Biochemist: What surface does this nanobody cover on its target, a nuclear transport factor 2 family protein from Paracoccaceae?

The target sequence is: MQYSEVIAQMKRRADCLLRGDLDNLVKEYVFPFPVDLLSTRLVVCNPEDGRAMLDLQRKSLIERGVTTLHPEVTAIDLPRTGRLRIWVDWHEMAPTQDAVRVSSAVYYCSVHGGQLKFEMINYVRLSMPEMQPQFAALALSA

The starting nanobody is: DVQLQESGGGLVQAGGSLRLSCAASGSLSDFLLVGWWRQAPGKEREFVARIDSDGSTSLADSVKGRFTISIDSAENTLALQMNRLKPEDTAVYYCFAFDGWHYWGQGTQVTVSS

Here is the predicted structure of the unmutated complex.
């Protein structure tokens, strides 16, 4: 998978998130889906909880006036055939705010039938660390 | 690549017990989580039980009080003790391990007859 194709997919995922097309986002996850939020690991075991987590993320972004999520892909690692790690800095663009907030994530991915699937996300920097308990509560409800 | 092999499935009457085992090609202590999922005909694969890297365990509500998950360190096997089995527990049971990527066994059939 080419670097430009990864960037395009991350942009499409950002647009889907803000638009609320969450079912198409969840289909790209492989369950169980671990999410590391700094030092906390949450295991999302089913698509319904994955959708709820995405919806909480979406509502938080909209409430803060975010209109665009810009992905900066800073690295791609190919540890073995069909497996990728993707480092992304997510820049939150809100016209009503002076400063751009950034989240940094490492995506663990696989290619199945020519499609990129996400097996884990490790957030190494959160734009809203104060929301971490709410995300954790949603994932643990599984 | 990690290989997982389940054993212990079979046919059992309702109220009976079975013990599933999963042998792994690598040390089970090296994974971020290990566990059991199951899939009944016409249904999606569903969570049954897991052990996280800190040793904590989690079970699905439908099996709490009936199923126990454990690791036998001497044998390097993951076990699922299933008691008071119900016809609703009929499924293919899959061993699962995770180190950042997913590893699944081939599955073992459990059939609970009324």
């Amino acid at each position: 998978m080419q670097y430009s194709e990864v960037i395009a997919q991350m942009k499409r995922r950002a647009d889907c998130l803000l638009r609320g097309d969450l079912d198409n986002l969840v289909k790209e996850y492989v369950f169980p889906f671990p999410v590391d939020l700094l030092s906390t690991r949450l295991v999302v075991c089913n698509p319904e909880d994955g959708r709820a987590m995405l919806d909480l993320q979406r509502k938080s972004l909209i409430e803060r006036g975010v209109t665009t999520l810009h992905p900066e892909v800073t690295a791609i690692d190919l540890p073995r055939t069909g497996r990728l790690r993707i480092w992304v800095d997510w820049h939150e663009m809100a016209p009503t705010q002076d400063a751009v907030r950034v989240s940094s994530a490492v995506y663990y991915c696989s290619v199945h039938g020519g499609q990129l699937k996400f097996e884990m996300i490790n957030y190494v920097r959160l734009s809203m660390p104060e929301m971490q308990p709410q995300f954790a509560a949603l994932a643990l409800s599984a | 690549d990690v290989q997982l092999q389940e054993s212990g499935g079979g046919l059992v009457q309702a109220g009976g017990s079975l013990r599933l085992s999963c042998a792994a090609s690598g040390s089970l202590s090296d994974f971020l989580l290990v566990g059991w999922w199951r899939q009944a005909p016409g249904k999606e694969r569903e969570f049954v039980a897991r052990i996280d890297s800190d040793g904590s365990t989690s079970l699905a509500d439908s099996v709490k009080g009936r199923f126990t998950i454990s690791i036998d360190s001497a044998e390097n096997t993951l076990a699922l003790q299933m008691n008071r089995l119900k016809p609703e527990d009929t499924a293919v049971y899959y061993c699962f391990a995770f180190d950042g990527w997913h590893y699944w066994g081939q599955g073992t059939q459990v059939t609970v007859s009324s």

Structural biologist: It covers several strands and neighboring loops, where nonpolar side chains lie among charged ones. All structures and outcomes here are model predictions, plausible but unconfirmed by measurement. Numbering runs sequentially along each chain, without an antibody scheme.

Biochemist: What does the binder mutation D52F do in CDR2?

Structural biologist: Predicted affinity is far lower than for the starting design, our initial reference. Asp52 has no steady target contact, and the phenylalanine variant cannot be placed reliably, so contacts don't explain the loss.

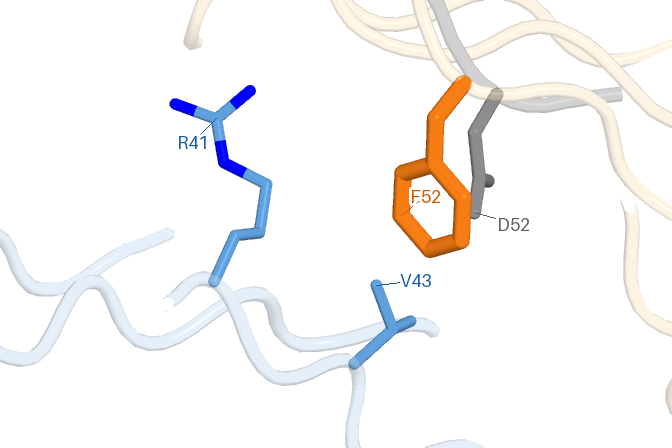
D52F, with the old side chain gray, the new one orange, and target Arg41 and Val43 blue. In every panel, a dashed line is a polar contact in that particular model; a bond that most other predictions lack is treated as absent in the text.

Biochemist: And W101M, in CDR3?

Structural biologist: It scores far below the reference. Trp101 lies against target Pro79, Arg83, Arg85, Tyr108 and Glu119, and hydrogen-bonds to the backbone of target Cys109. With methionine, no dependable complex emerges. A flexible thioether probably replaces neither the broad ring nor its hydrogen-bond donor.

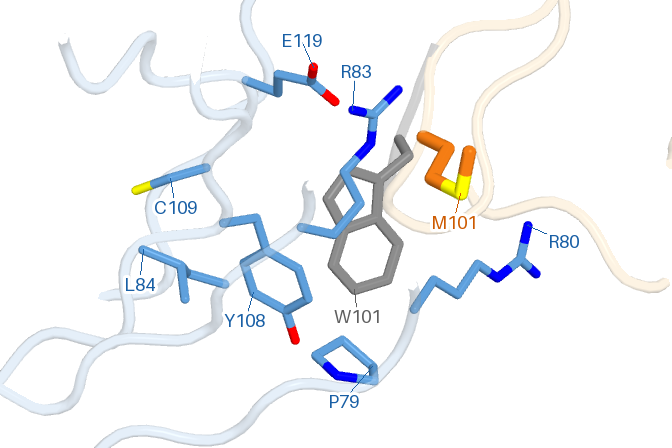
W101M among target residues including Pro79, Arg83, Tyr108 and Cys109.

Biochemist: What about H102Y next door?

Structural biologist: Predicted binding is reduced. His102 touches target Val30, Pro32 and Glu119, with hydrogen bonds to that glutamate and the proline's backbone. The variant's placement is uncertain, but tyrosine may be unable to reproduce this bonding geometry.

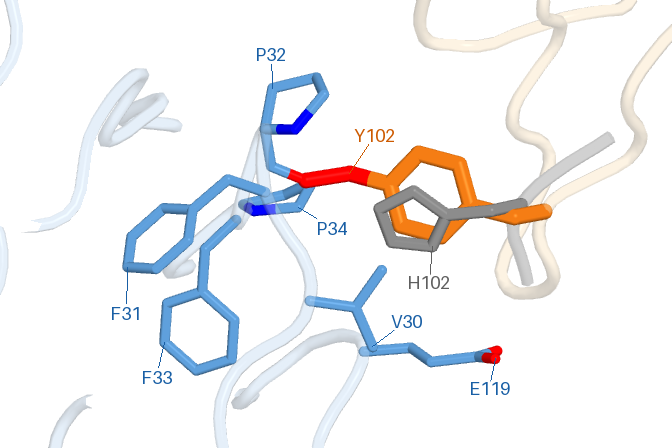
H102Y near target Val30, Pro32 and Glu119.

Biochemist: How does V34T in CDR1 fare?

Structural biologist: Predicted affinity is higher, and this variant becomes the reference. Neither valine nor threonine steadily touches the target, so contacts offer no explanation. Threonine brings a hydroxyl at similar size, which might influence how the loop sits.

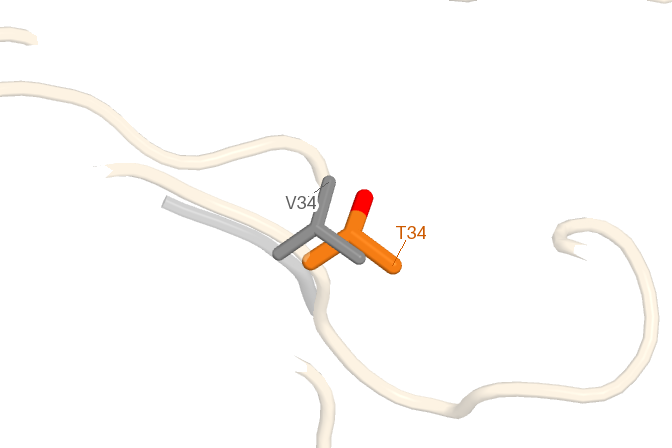
V34T, with no target residue close enough to draw.

Biochemist: With Thr34 in place, what does F98Y do in CDR3?

Structural biologist: The predicted effect is strongly negative. Phe98 rests against target Pro34, Glu119 and Met120, whereas the tyrosine variant finds no convincing position. Its added hydroxyl may be crowded or costly to bury.

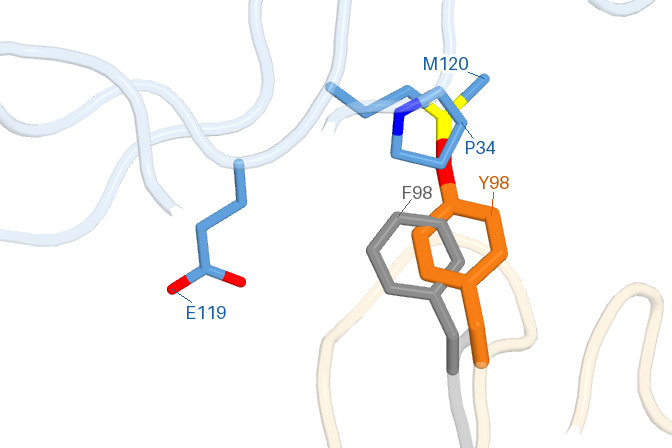
F98Y beside target Pro34, Glu119 and Met120.

Biochemist: And D99S, in the same loop?

Structural biologist: Predicted binding is greatly reduced. Asp99 has no persistent target partner, yet serine leaves the complex poorly defined. The contacts don't say why; perhaps aspartate supports the shape of CDR3.

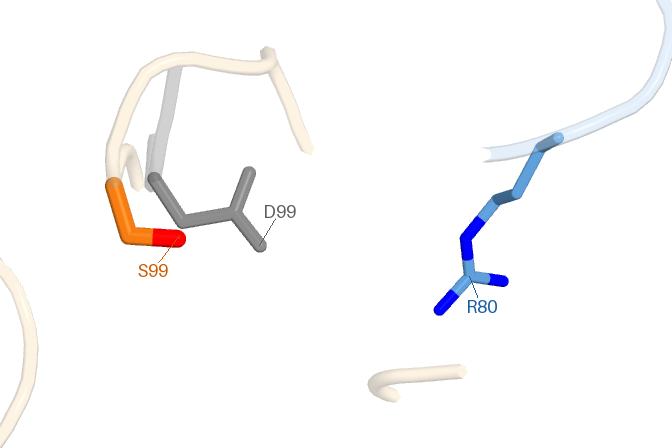
D99S shown with target Arg80.

Biochemist: What happens with the adjacent G100V?

Structural biologist: It scores far below the reference. Gly100 only grazes target Tyr108, Glu119 and Met120, and valine gives no trustworthy arrangement. The loop may need glycine's backbone freedom, or lack room for a branched side chain.

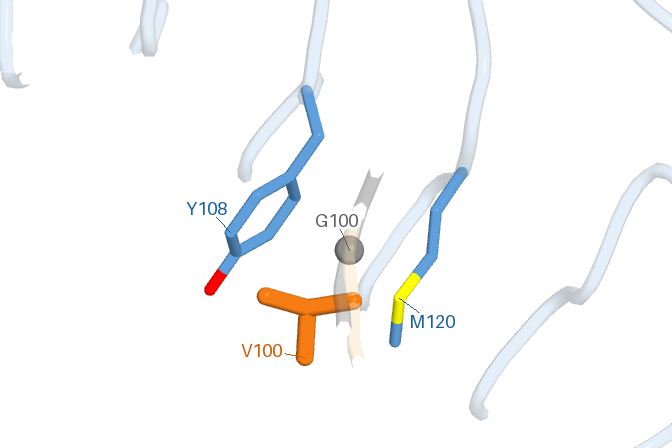
G100V near target Tyr108 and Met120.

Biochemist: Back at binder position 99, what about D99A?

Structural biologist: Predicted affinity is much lower. There is again no steady contact to lose, and the binding mode becomes uncertain. Since alanine and serine both fare badly, the carboxylate itself may matter, structurally or through attraction to nearby target arginines.

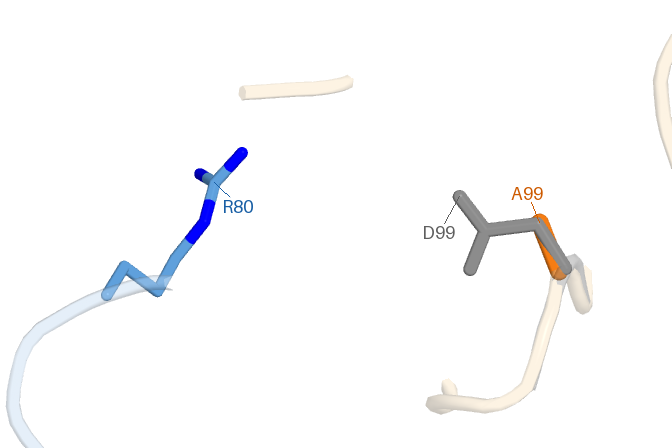
D99A shown with target Arg80.

Biochemist: How does H102T compare?

Structural biologist: It has a large negative predicted effect. Histidine's fit against target Val30, Pro32 and Glu119 gives way to an unreliable placement. Smaller threonine and larger tyrosine can both hydrogen-bond, which suggests that histidine's particular reach and shape count.

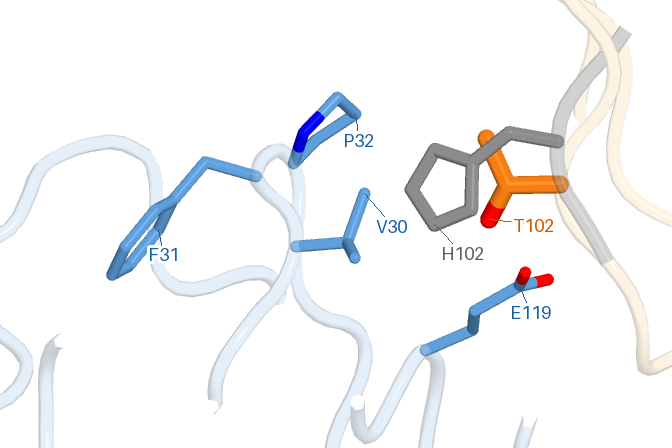
H102T beside target Val30, Phe31, Pro32 and Glu119.

Biochemist: What does L33W do in CDR1?

Structural biologist: Predicted binding is essentially unchanged, so leucine stays. Leu33 touches target Val43, while tryptophan also reaches target Pro32 and Pro34, and binder Asp99 gains a salt bridge to target Arg80. However, binder Phe47, Arg50 and Phe98 lose contact with target Cys45, Val43 and Glu119, respectively. The gains and losses plausibly cancel.

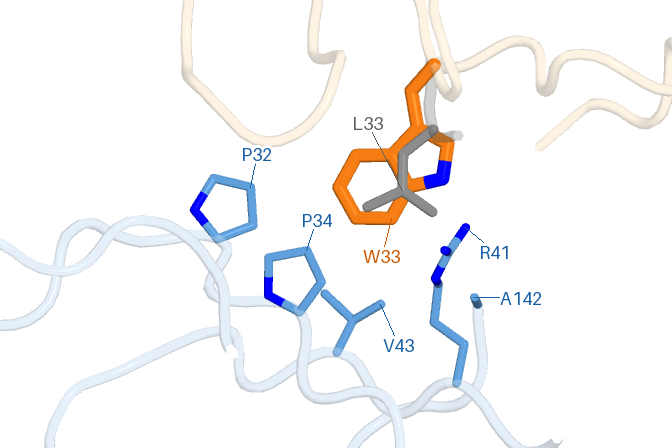
L33W with target Pro32, Pro34, Arg41 and Val43.

Biochemist: And F98I in CDR3?

Structural biologist: Predicted binding is improved, and Ile98 joins Thr34 in the reference. Isoleucine keeps target Pro34 and trades target Glu119 and Met120 for Pro32. The backbone of binder His102 also gains a hydrogen bond to target Arg83. A smaller hydrophobic group may suit the proline rings and let the loop settle.

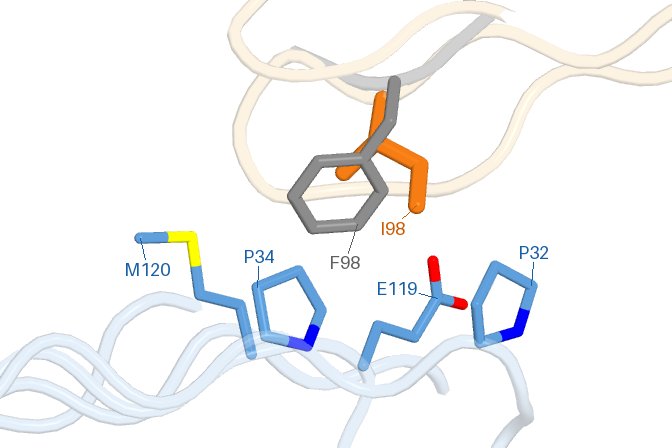
F98I among target Pro32, Pro34, Glu119 and Met120.

Biochemist: From there, what about I98N?

Structural biologist: Predicted affinity is lower. Asparagine retains target Pro34 and hydrogen-bonds to the backbone of target Glu119, but loses target Pro32. Binder Leu32 picks up target Pro34, while binder Tyr103 loses a hydrogen bond to target Arg80. The new polar bond apparently fails to repay the cost of taking an amide out of water.

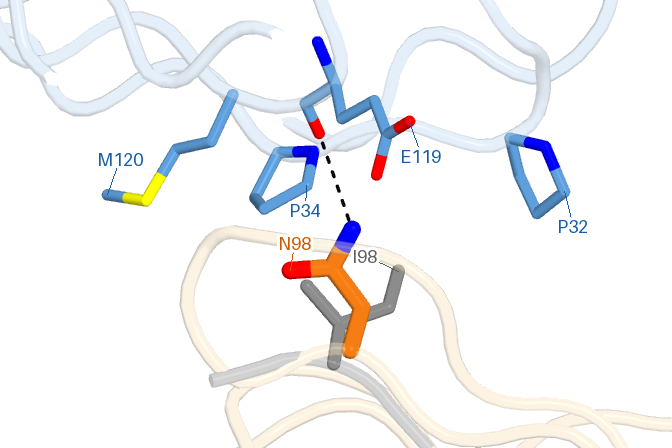
I98N among target Pro32, Pro34, Glu119 and Met120.

Biochemist: How does L33Y fare in CDR1?

Structural biologist: It scores below the reference. Both side chains meet target Pro34 and Val43. Elsewhere, binder Asp1 gains contact with target Arg80, but binder Tyr103 loses its hydrogen bond to that arginine and binder Ile98 leaves target Pro32. The ring may shift the interface without finding new partners itself.

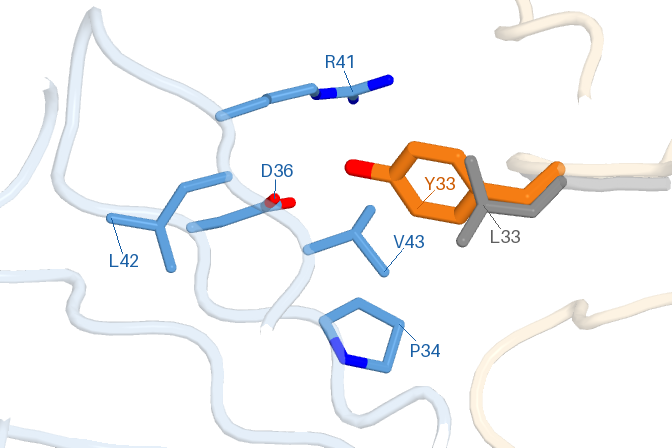
L33Y near target Pro34, Arg41 and Val43.

Biochemist: What about D52Q in CDR2?

Structural biologist: The predicted effect is about neutral, and aspartate stays. Glutamine brushes target Arg41 and Val43, where aspartate has no steady contact. Binder Ile98 loses target Pro32, and binder Tyr103 its bond to target Arg80. Those same losses accompany L33Y, so they may not explain that result alone.

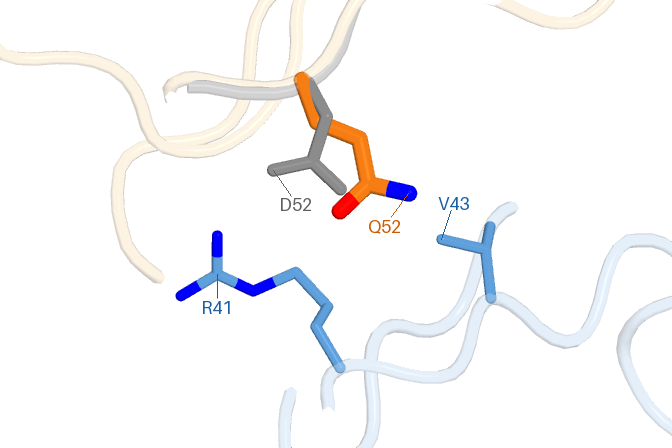
D52Q beside target Arg41 and Val43.

Biochemist: And R50F, also in CDR2?

Structural biologist: It scores above the reference and is carried forward with Thr34 and Ile98. Both arginine and phenylalanine lean on target Val43, and binder Asp1 loses a salt bridge to target Arg83. An uncharged ring is probably a better partner for valine's nonpolar surface.

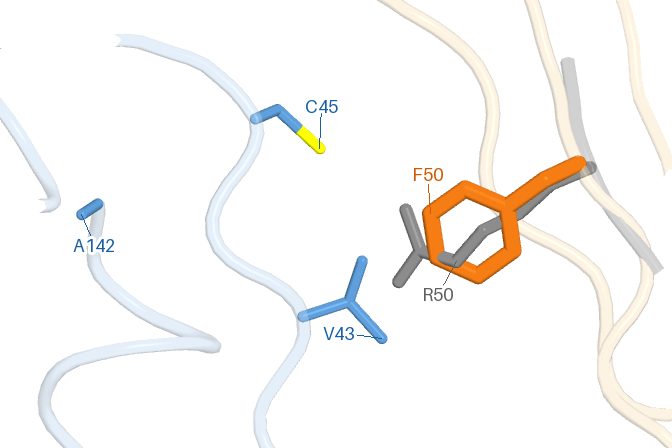
R50F with target Val43, Cys45 and Ala142.

Biochemist: On that background, what does L33D do?

Structural biologist: Predicted binding is reduced. Leucine sits against target Pro34 and Val43, which aspartate hardly reaches. Target Arg41 also loses its contact with binder Leu32 and the salt bridge that binder Asp52 makes in this reference. A short, charged side chain seems ill suited to the hydrophobic patch.

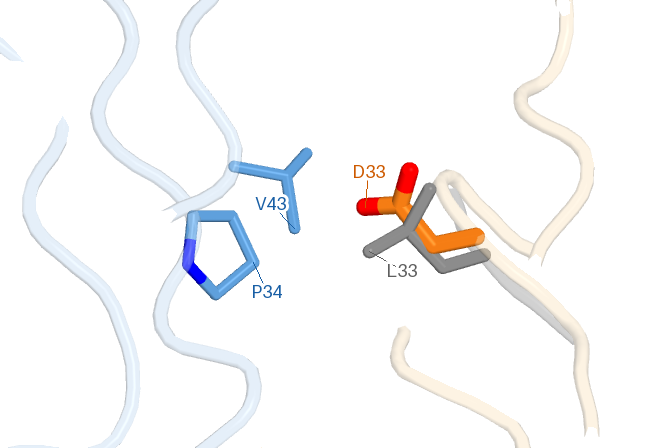
L33D beside target Pro34 and Val43.

Biochemist: What about Y103G in CDR3?

Structural biologist: The predicted effect is negative. Tyr103 lies along target Arg83 and hydrogen-bonds to it, while glycine makes no lasting contact. Losing those interactions, perhaps with added loop flexibility, likely accounts for the drop.

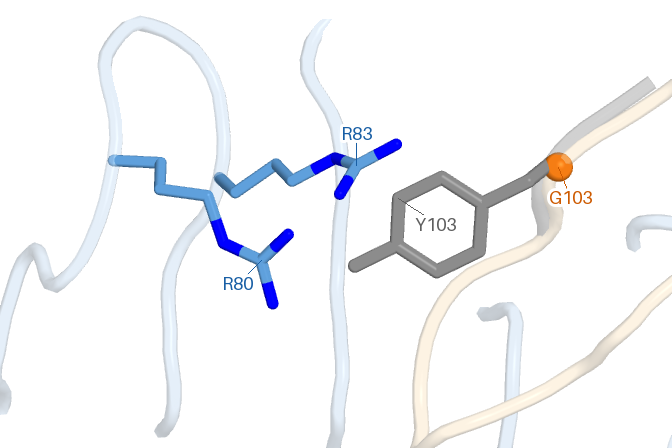
Y103G near target Arg80 and Arg83.

Biochemist: And I98R, in the same loop?

Structural biologist: Predicted affinity is far lower. Ile98 contacts target Pro34 in this reference, and the arginine variant has no well-defined position on the target. A long, charged side chain is probably hard to bury here, consistent with the losses for tyrosine and asparagine.

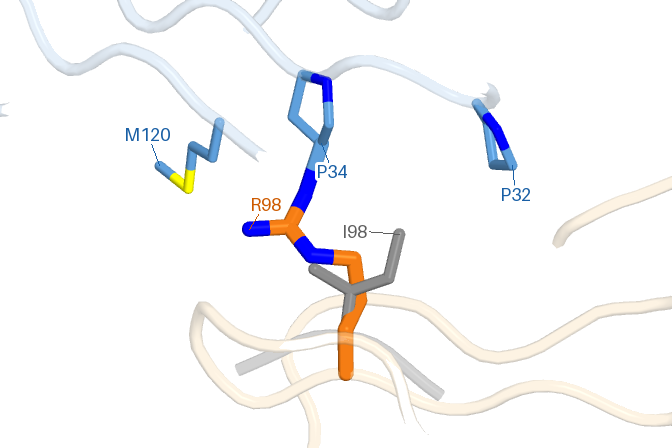
I98R near target Pro32, Pro34 and Met120.

Biochemist: Which design comes out best overall?

Structural biologist: The one combining V34T, R50F and F98I. It scores far above the start, and its interface is predicted with confidence.

Its sequence is: DVQLQESGGGLVQAGGSLRLSCAASGSLSDFLLTGWWRQAPGKEREFVAFIDSDGSTSLADSVKGRFTISIDSAENTLALQMNRLKPEDTAVYYCFAIDGWHYWGQGTQVTVSS

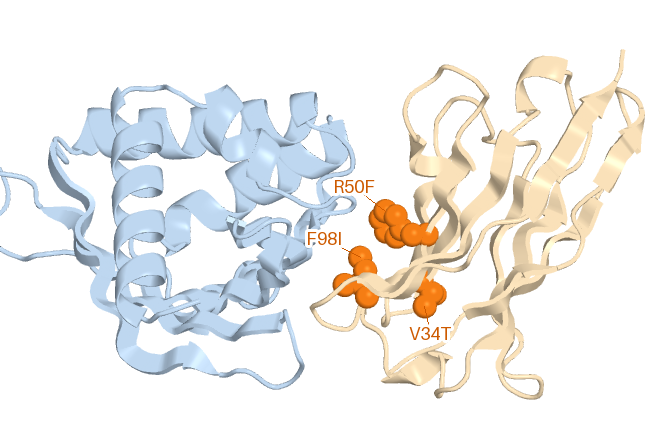
The final complex, with the target pale blue, the binder pale orange, and the V34T, R50F and F98I side chains as orange spheres.

Biochemist: So what does this target want from a binder?

Structural biologist: The predictions favor a CDR3 that combines ring contacts with hydrogen bonds: binder Trp101 against target Tyr108 and its neighbors, binder His102 at target Pro32 and Glu119, and binder Tyr103 along target Arg83. They also favor keeping binder Asp99 and Gly100, and choosing Thr34, although these have little or no direct contact.

Across the target's Pro32, Pro34 and Val43, they favor hydrophobic binder residues: compact isoleucine at 98, phenylalanine at 50 and leucine at 33, where larger rings bring no gain. Binder Leu32, Trp37, Phe47 and Phe96 add contacts, though no variant tests them. Binder Asp52 ends up paired with target Arg41; earlier references tolerate glutamine there but not phenylalanine.

The changes to avoid in the binder, by these predictions, are polar or charged groups at 98, aspartate at 33, and substitutions from Asp99 through Tyr103, where every mutation tried lowers predicted affinity.